Designing a minibinder against fructokinase

How can one small protein match a surface that mixes hydrophobic side chains, exposed backbone and charges of both signs? That is the problem posed by this site on fructokinase from Pseudomonadota. All structures and outcomes here are computed rather than measured, with each effect judged by comparing predicted interfaces.

Target sequence: MGGLTHQIERLSTGARQIVALVGPPGAGKSTMAEAIVDGLNAGSPGRAAVLAMDGYHFDDAVLRTRGRLARKGAPDTFDVGGLAAMLLRLRQNTEDEIAVPVFDRGIEVSRAGAAFIPQTAQVVLVEGNYLLLDQAPWRGLAGLFDHSAIIRVSEAELRRRLRARWQHHGLSEDAIVAKLEENDLPNARFVYANSRAADSQVDGALPLTA

Starting binder: LLEEYLEALEKGDKKKAIKLAEEILKEMGLNVTFNENSDRWNLKNFLTFLLMMISFYFFRKKKKEKKDDDDDD

Folding the sequences together gives this model.
Amino acid sequence: MGGLTHQIERLSTGARQIVALVGPPGAGKSTMAEAIVDGLNAGSPGRAAVLAMDGYHFDDAVLRTRGRLARKGAPDTFDVGGLAAMLLRLRQNTEDEIAVPVFDRGIEVSRAGAAFIPQTAQVVLVEGNYLLLDQAPWRGLAGLFDHSAIIRVSEAELRRRLRARWQHHGLSEDAIVAKLEENDLPNARFVYANSRAADSQVDGALPLTA
Amino acid sequence: LLEEYLEALEKGDKKKAIKLAEEILKEMGLNVTFNENSDRWNLKNFLTFLLMMISFYFFRKKKKEKKDDDDDD
Repeated sequence: MGGLTHQIERLSTGARQIVALVGPPGAGKSTMAEAIVDGLNAGSPGRAAVLAMDGYHFDDAVLRTRGRLARKGAPDTFDVGGLAAMLLRLRQNTEDEIAVPVFDRGIEVSRAGAAFIPQTAQVVLVEGNYLLLDQAPWRGLAGLFDHSAIIRVSEAELRRRLRARWQHHGLSEDAIVAKLEENDLPNARFVYANSRAADSQVDGALPLTA
Repeated sequence: LLEEYLEALEKGDKKKAIKLAEEILKEMGLNVTFNENSDRWNLKNFLTFLLMMISFYFFRKKKKEKKDDDDDD
């Protein structure tokens, strides 16, 4: 542990690192990102921060004008150019703090200026479904990450997790089946099939308790 | 294992450092594999991600609940 503590201290003396954490819905990337950041910040507030891809959803009015509202959450419904510009700005790290958007699940809207990434953050963890997608415009993000990790979860486990999520949200059985089979699972297959190789793979199954 | 890991890092032995990091994480119950052929591999990025995974291991229980919001819209 003494050697690992020393390595943590070295993070505070170098250039900011931007790390991508990729996975489809149900992979646990948001929960993992929060746990990582909380752990890194436990001894030093502001050492790490999260940037969520979901904050870069196009607004519903834009999606409606484009006829894409029914496919909200698909790869073409995100402001990738805005995300790329933010990643460049975060990499420069010349500002005391940088305001970032957050997607508000309660009102289904990306809220600009909703959170801040401080200059002290030596690690910025970017989490999202499509960050490694090997197609334009997402392909252009590849050079902006210092490390990329993909969370691997079997389709059976994703189905189990997502079914439980939709049941918790009160959807009818018919609505759950439709959401899973027409949206969530096809999206997961798409992400795994069309993402370029990550720098690491993380098994997203939780360890069994002893 | 940790002393061997730190020695591999100090000597710049990428293959050994990756193997030891995977072993350390596996003993913690985390199955992580590193892409040895990644063009972006360097010592700082590698250490950063290893420390991130260790942080996840210790803090994941505190965050386990309804915040599993990997929804895409």

The binder lays its third helix against the target, pairs a short strand with target residues 199 to 203, and ends in a charged tail. Each variant makes substitutions in the template, meaning the best binder so far.

1. We begin with valine in place of both Lys64, which has no stable partner, and Asp73, whose backbone hydrogen-bonds to target His57. Predicted binding is about the same, so the template stays. Val64 finds no partner and Val73 only grazes the target, suggesting that neither buries much surface.

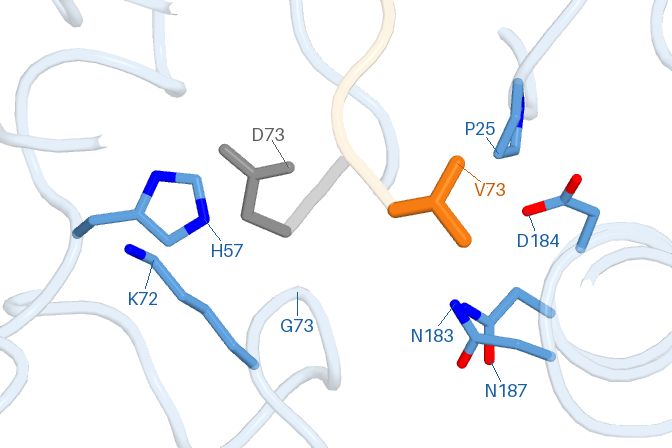
Valine (orange) in place of Asp73 (gray), with target residues including Pro25, His57 and Lys72 in blue. Throughout, dashed lines are the polar contacts of just the one model drawn; some don't hold up in repeat predictions, and the text doesn't count them.

2. Next comes glutamate in place of Leu51, which rests on target Ile8, and alanine in place of Ser55, which hydrogen-bonds to the backbone of target Ile36 and Leu40. This variant is predicted to bind more tightly and becomes the template. Glu51 keeps the Ile8 contact, reaches target Leu40 and forms a salt bridge with target Arg47, despite lying near target Glu9. Ala55 still fits against target Gly39 and Leu40. The charge pair may help, as may burying a methyl without a hydroxyl, but their effects cannot be separated.

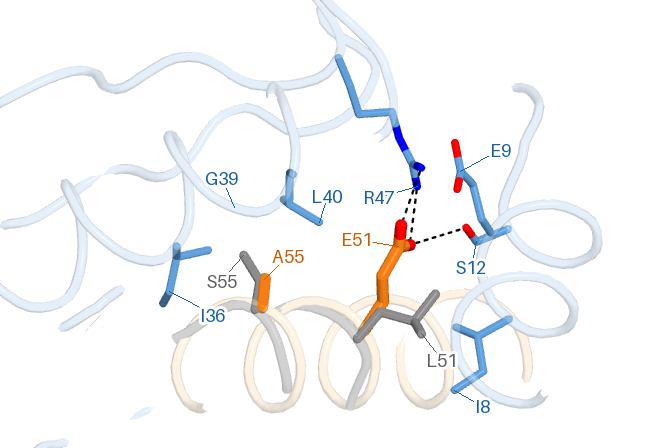
Glutamate and alanine in place of Leu51 and Ser55, with target Ile8, Gly39, Leu40 and Arg47.

3. Glycine goes in place of Lys44, which touches target Ser12, Ala15 and Gln17, and asparagine in place of Asp70, which brushes target Ser30 and Arg165. The pair is computed to be neutral and is set aside. Position 44 loses its hydrogen bond and Asn70 has no lasting partner, so the contacts do not explain this tolerance.

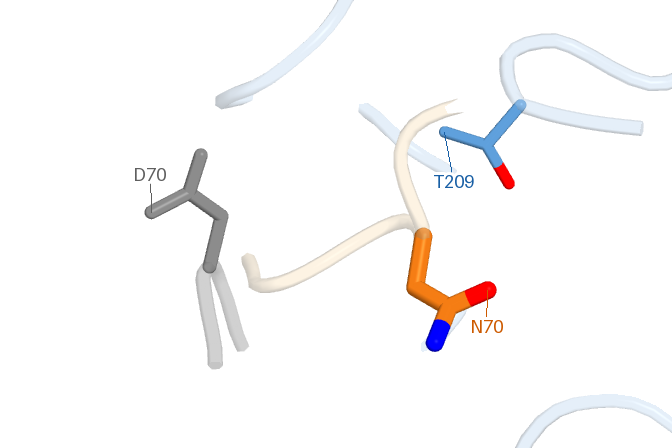
Asparagine in place of Asp70, with target Thr209 and the old binder overlaid on the new pose.

4. Consider valine in place of Phe49, which lies against target His147, Ala149 and Ser200, with serine in place of Asp73, now paired with target Arg105. The variant is predicted to bind more weakly. Val49 reaches only His147, and the tail's salt bridge disappears. Lost aromatic packing is a plausible cause, though either substitution could contribute.

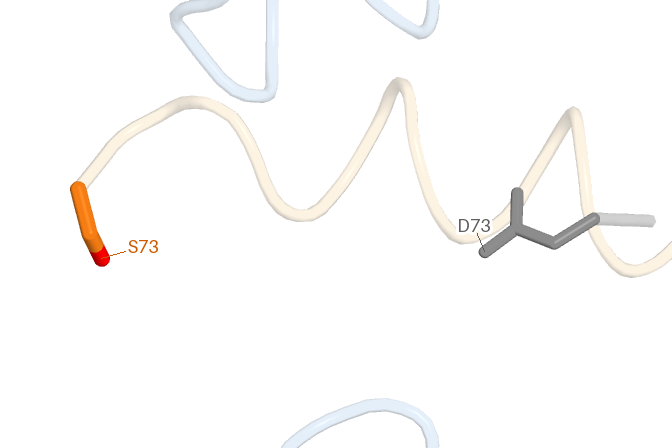
Serine in place of Asp73, with the old binder overlaid and no target residue close enough to draw.

5. Tyrosine goes in place of Phe56, whose ring meets target Met32, Ala35 and Ile36. Modelled binding hardly changes, and phenylalanine stays. Tyrosine covers the same residues, so its hydroxyl apparently adds little.

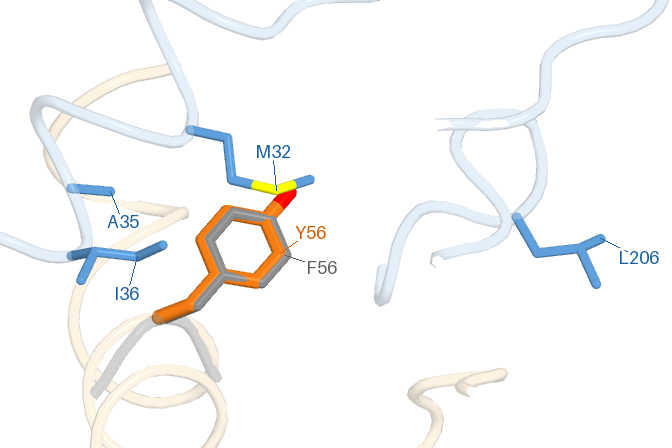
Tyrosine in place of Phe56, with target Met32, Ala35 and Ile36.

6. Now take alanine in place of both Leu6 and Leu50, which skim target Gln7 and Ile8, respectively. This is computed to be unfavorable. Neither alanine holds a contact, and binder Lys44 and Asn45 lose hydrogen bonds to the target. The leucines may support the binder's own fold.

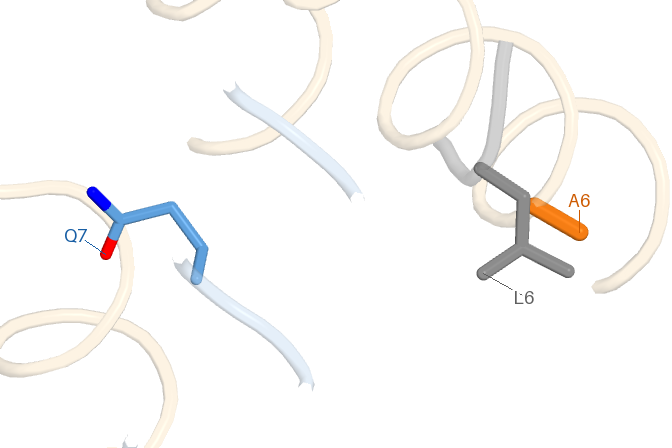
Alanine in place of Leu6, with target Gln7.

7. Alanine goes in place of Met52, which nestles among target Val19, Ile36 and Leu125. The result is predicted to bind more weakly. Alanine reaches only Ile36, probably leaving this hydrophobic patch underfilled, and here the loss traces to a single substitution.

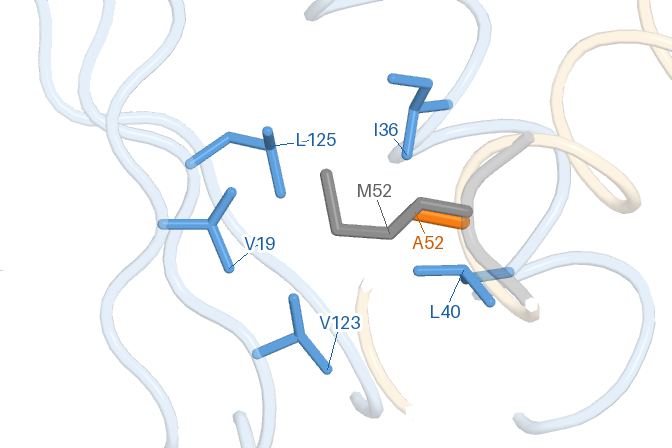
Alanine in place of Met52, with target Val19, Ile36 and Leu125.

8. Here we have leucine in place of Phe34, which contacts target His147 and Ser200, and isoleucine in place of Asp72, which pairs with target Lys29 near target Asp54 and Glu127. Predicted binding stays level, and neither is kept. Both new side chains make only glancing contact; fresh contacts between binder Trp41 and target Asp199 may compensate.

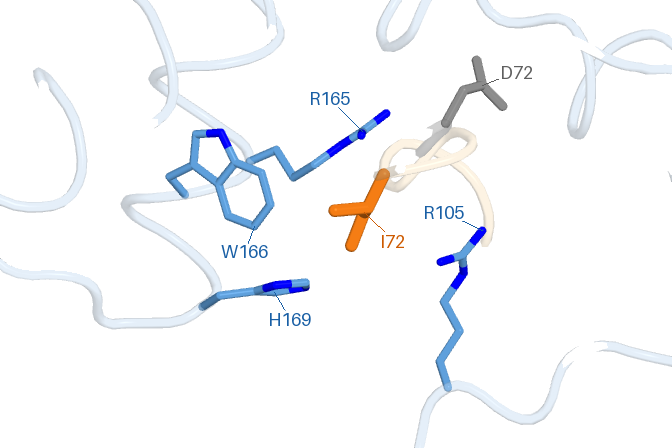
Isoleucine in place of Asp72, with target Arg105, Arg165 and Trp166 and the old binder overlaid.

9. Leucine goes in place of Gly29, which grazes target Leu206, and glutamine in place of Lys44, which hydrogen-bonds to the backbone of target Ala15. Together they are computed to be unfavorable. Leu29 meets target Ala210 and Gln44 bonds to target Leu11 and Thr13, but binder Asn45 and Thr48 lose their hydrogen bonds to target Gln17. That disruption may outweigh the gains, whichever substitution causes it.

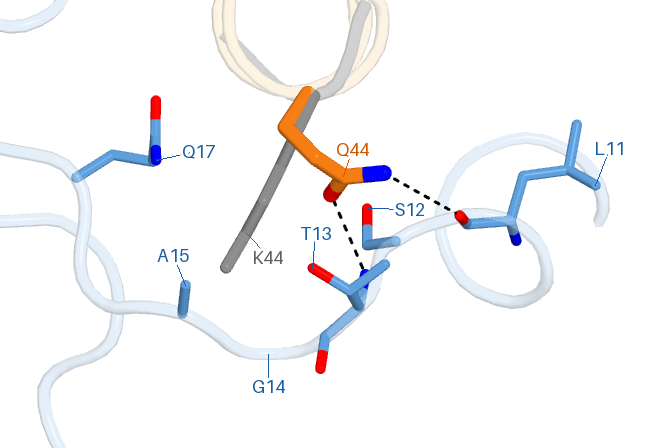
Glutamine in place of Lys44, with target Leu11, Thr13, Ala15 and Gln17.

10. With histidine in place of Asp72, the partner of target Lys29, computed binding is essentially unchanged, and the template stands. The salt bridge gives way to a backbone hydrogen bond with target Arg105. Losing attraction and nearby acidic repulsion together may be an even trade.

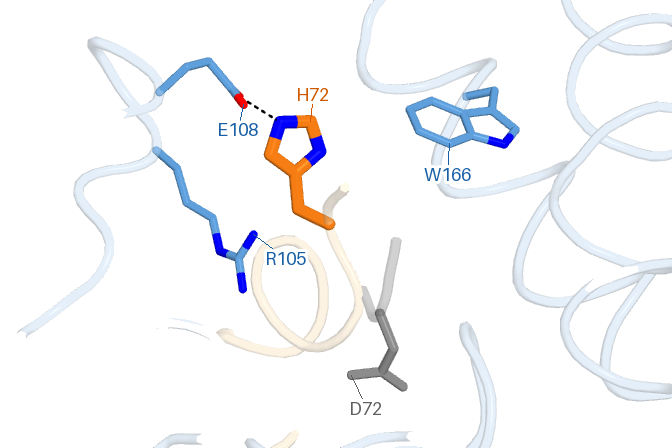
Histidine in place of Asp72, with target Arg105, Glu108 and Trp166 and the old binder overlaid.

11. Tyrosine goes in place of Met28, which touches target Met1, and methionine in place of the same salt-bridged Asp72. The variant is predicted to bind about as well and is not retained. Tyr28 has no stable contact, while Met72 lies against target Asp54 and Arg105. Position 72 seems to accept quite different chemistries.

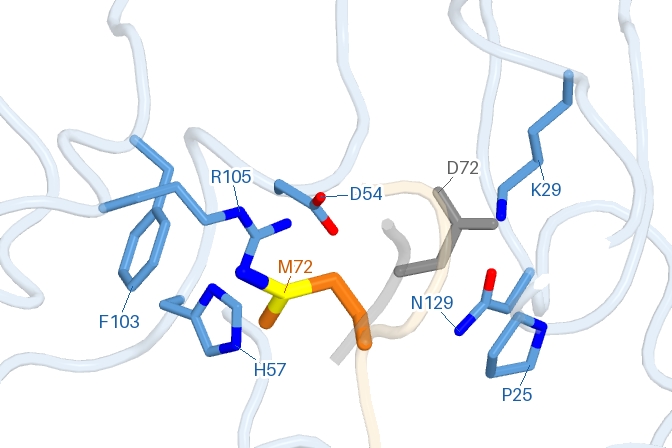
Methionine in place of Asp72, with target Lys29, Asp54 and Arg105.

12. Asparagine goes in place of Arg40, which pairs with target Asp199 and bonds to the backbone of target Phe145 and Asp146. With it comes arginine in place of Lys44, beside target Ser12, Ala15 and Gln17. The combination is computed to be favorable and becomes the template. Asn40 preserves the backbone bonds and hydrogen-bonds to Asp199, while Arg44 bonds to the backbone of target Ser12, Thr13 and Ala15. Arginine's broad array of donors plausibly suits this loop's carbonyls, although the credit belongs to the pair.

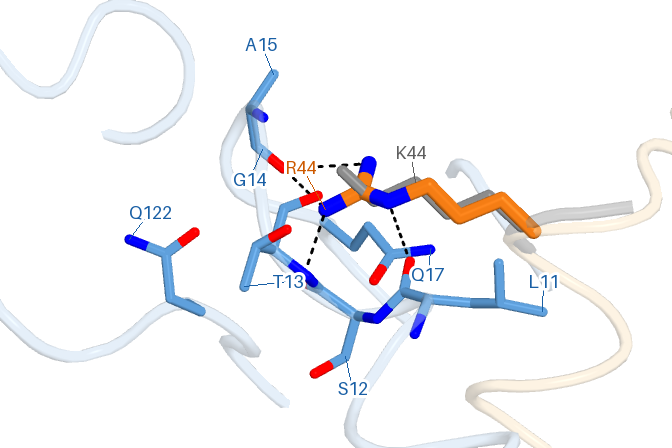
Arginine in place of Lys44, with target Ser12, Thr13, Ala15 and Gln17.

13. Next is methionine in place of Phe59, which covers target Ala35, Asp38, Gly39 and Ala42. The substitution is computed to be neutral, so phenylalanine remains. Methionine keeps all but Ala42, suggesting that a ring is optional here.

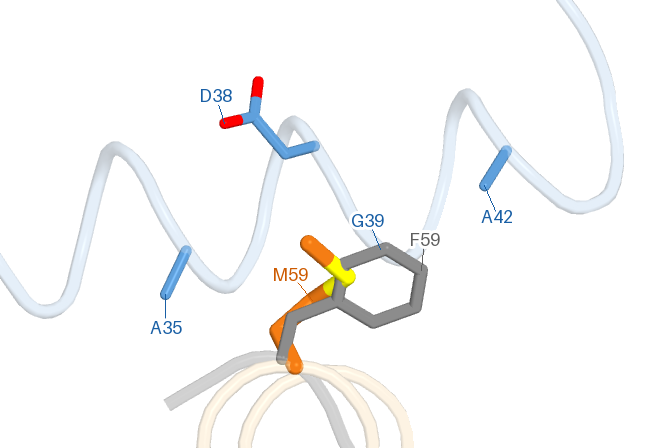
Methionine in place of Phe59, with target Ala35, Asp38, Gly39 and Ala42.

14. Aspartate goes in place of Glu65, which lacks a regular partner, and glycine in place of Lys67, which brushes target Thr31. Predicted binding holds steady, as does the template. Neither new residue engages the target, consistent with a loosely held segment.

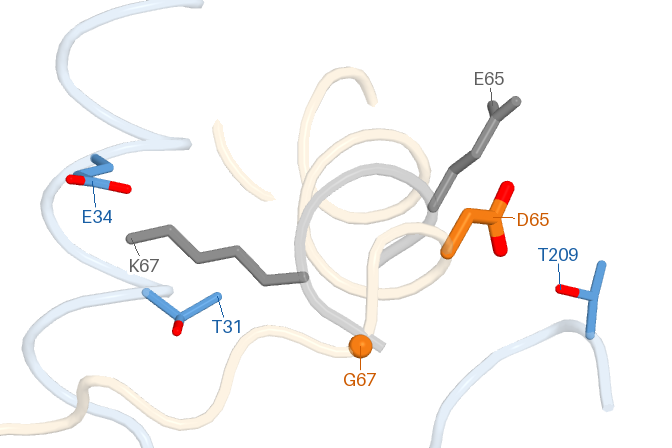
Aspartate and glycine in place of Glu65 and Lys67, with target Thr31, Glu34 and Thr209.

15. Take lysine in place of Asn31, which pairs with target Asp203, and asparagine in place of Lys67, near target Thr31. No real change in binding is predicted, and both are dropped. Asn67 is unengaged, while Lys31 keeps the strand pairing, presumably because that bond joins backbone atoms.

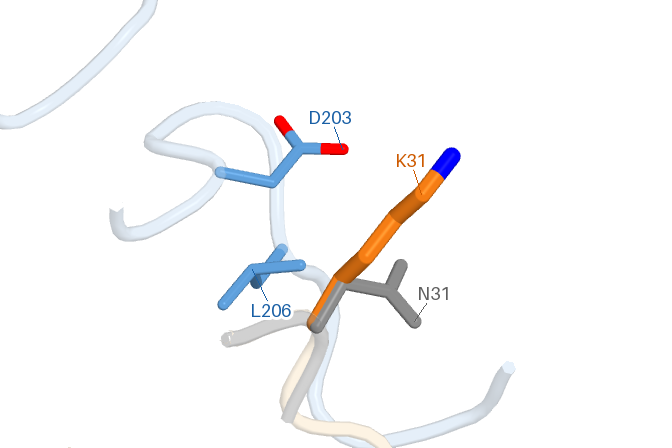
Lysine in place of Asn31, with target Asp203 and Leu206.

16. Glutamate in place of Asp39, which has no lasting target contact, is computed to be neutral and is not adopted. The longer acid finds no partner either. Binder Asn40 loses its bonds to the target backbone, at no evident cost.

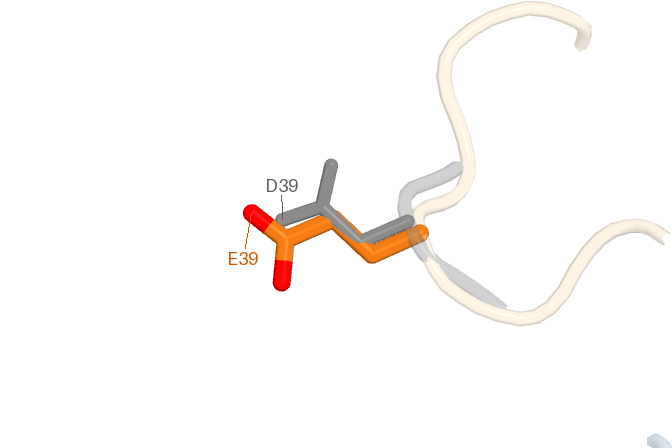
Glutamate in place of Asp39, with no target residue close enough to draw.

17. Tyrosine goes in place of Phe49, against target His147, Ala149 and Ser200, and tryptophan in place of Arg60, which skims target Ala35 and Pro207. This variant is predicted to bind far more weakly. Yet Tyr49 keeps its packing and hydrogen-bonds to Ser200, and Trp60 meets target Thr31 and Leu206. A buried hydroxyl or the bulky indole may disturb the fit, since some packing elsewhere is lost, but neither is tested alone.

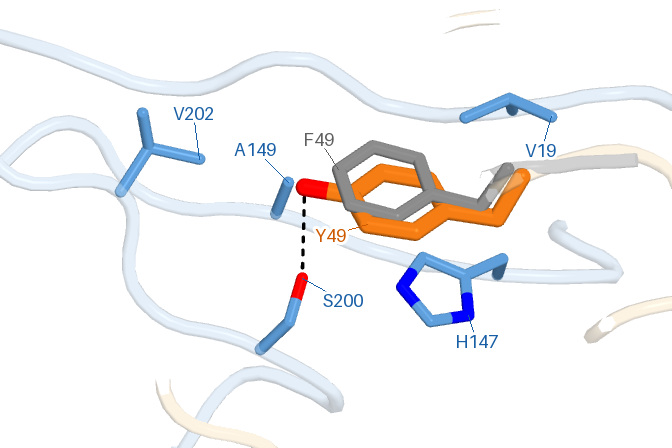
Tyrosine in place of Phe49, with target His147, Ala149, Ser200 and Val202.

18. Phenylalanine goes in place of Leu50, which now rests on target Ile8. The variant is predicted to bind more tightly and becomes the template. Phe50 makes no persistent target contact, so direct packing does not explain the gain. The ring may adjust how the helix sits: binder Arg44 now meets target Leu11, and binder Glu51 no longer lies close to target Glu9.

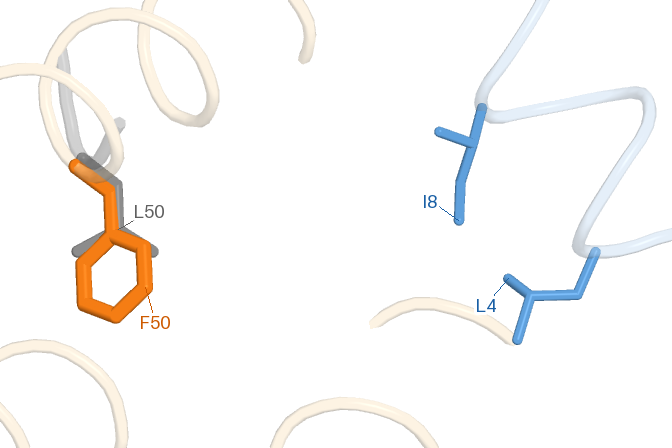
Phenylalanine in place of Leu50, with target Leu4 and Ile8.

The best design is variant 18, which carries Asn40, Arg44, Phe50, Glu51 and Ala55 and is predicted to bind far more tightly than the starting binder.

Final sequence: LLEEYLEALEKGDKKKAIKLAEEILKEMGLNVTFNENSDNWNLRNFLTFFEMMIAFYFFRKKKKEKKDDDDDD

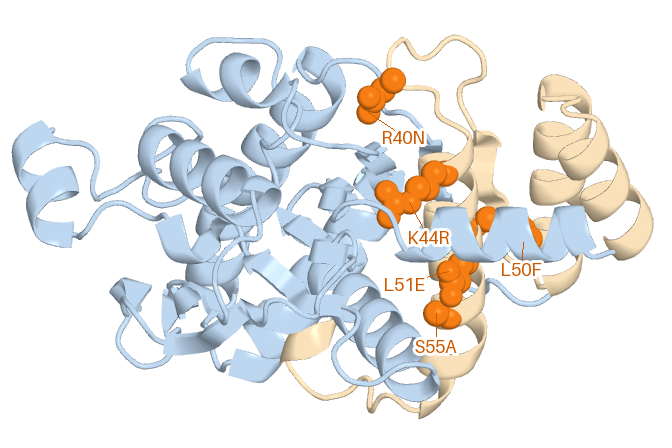
The final complex, with the target pale blue, the binder pale orange and the substituted side chains as orange spheres.

What does this target want? The predictions favor a helix with a hydrophobic face: a long side chain such as methionine at binder position 52, phenylalanine at 49, an aromatic ring at 56, and phenylalanine or methionine at 59. Alongside it, binder residues 31 to 35 pair with the target's backbone. Around that core, the predictions favor Glu51 facing target Arg47 together with a small Ala55, Asn40 together with Arg44 for bonding to target loops, and Phe50 as probable indirect support.

They argue against shrinking Met52 and, less certainly because the substitutions come in pairs, against replacing Phe49, trimming positions 6 and 50, combining Leu29 with Gln44, or putting tryptophan at 60. None of the variants that alter the charged tail improves predicted binding.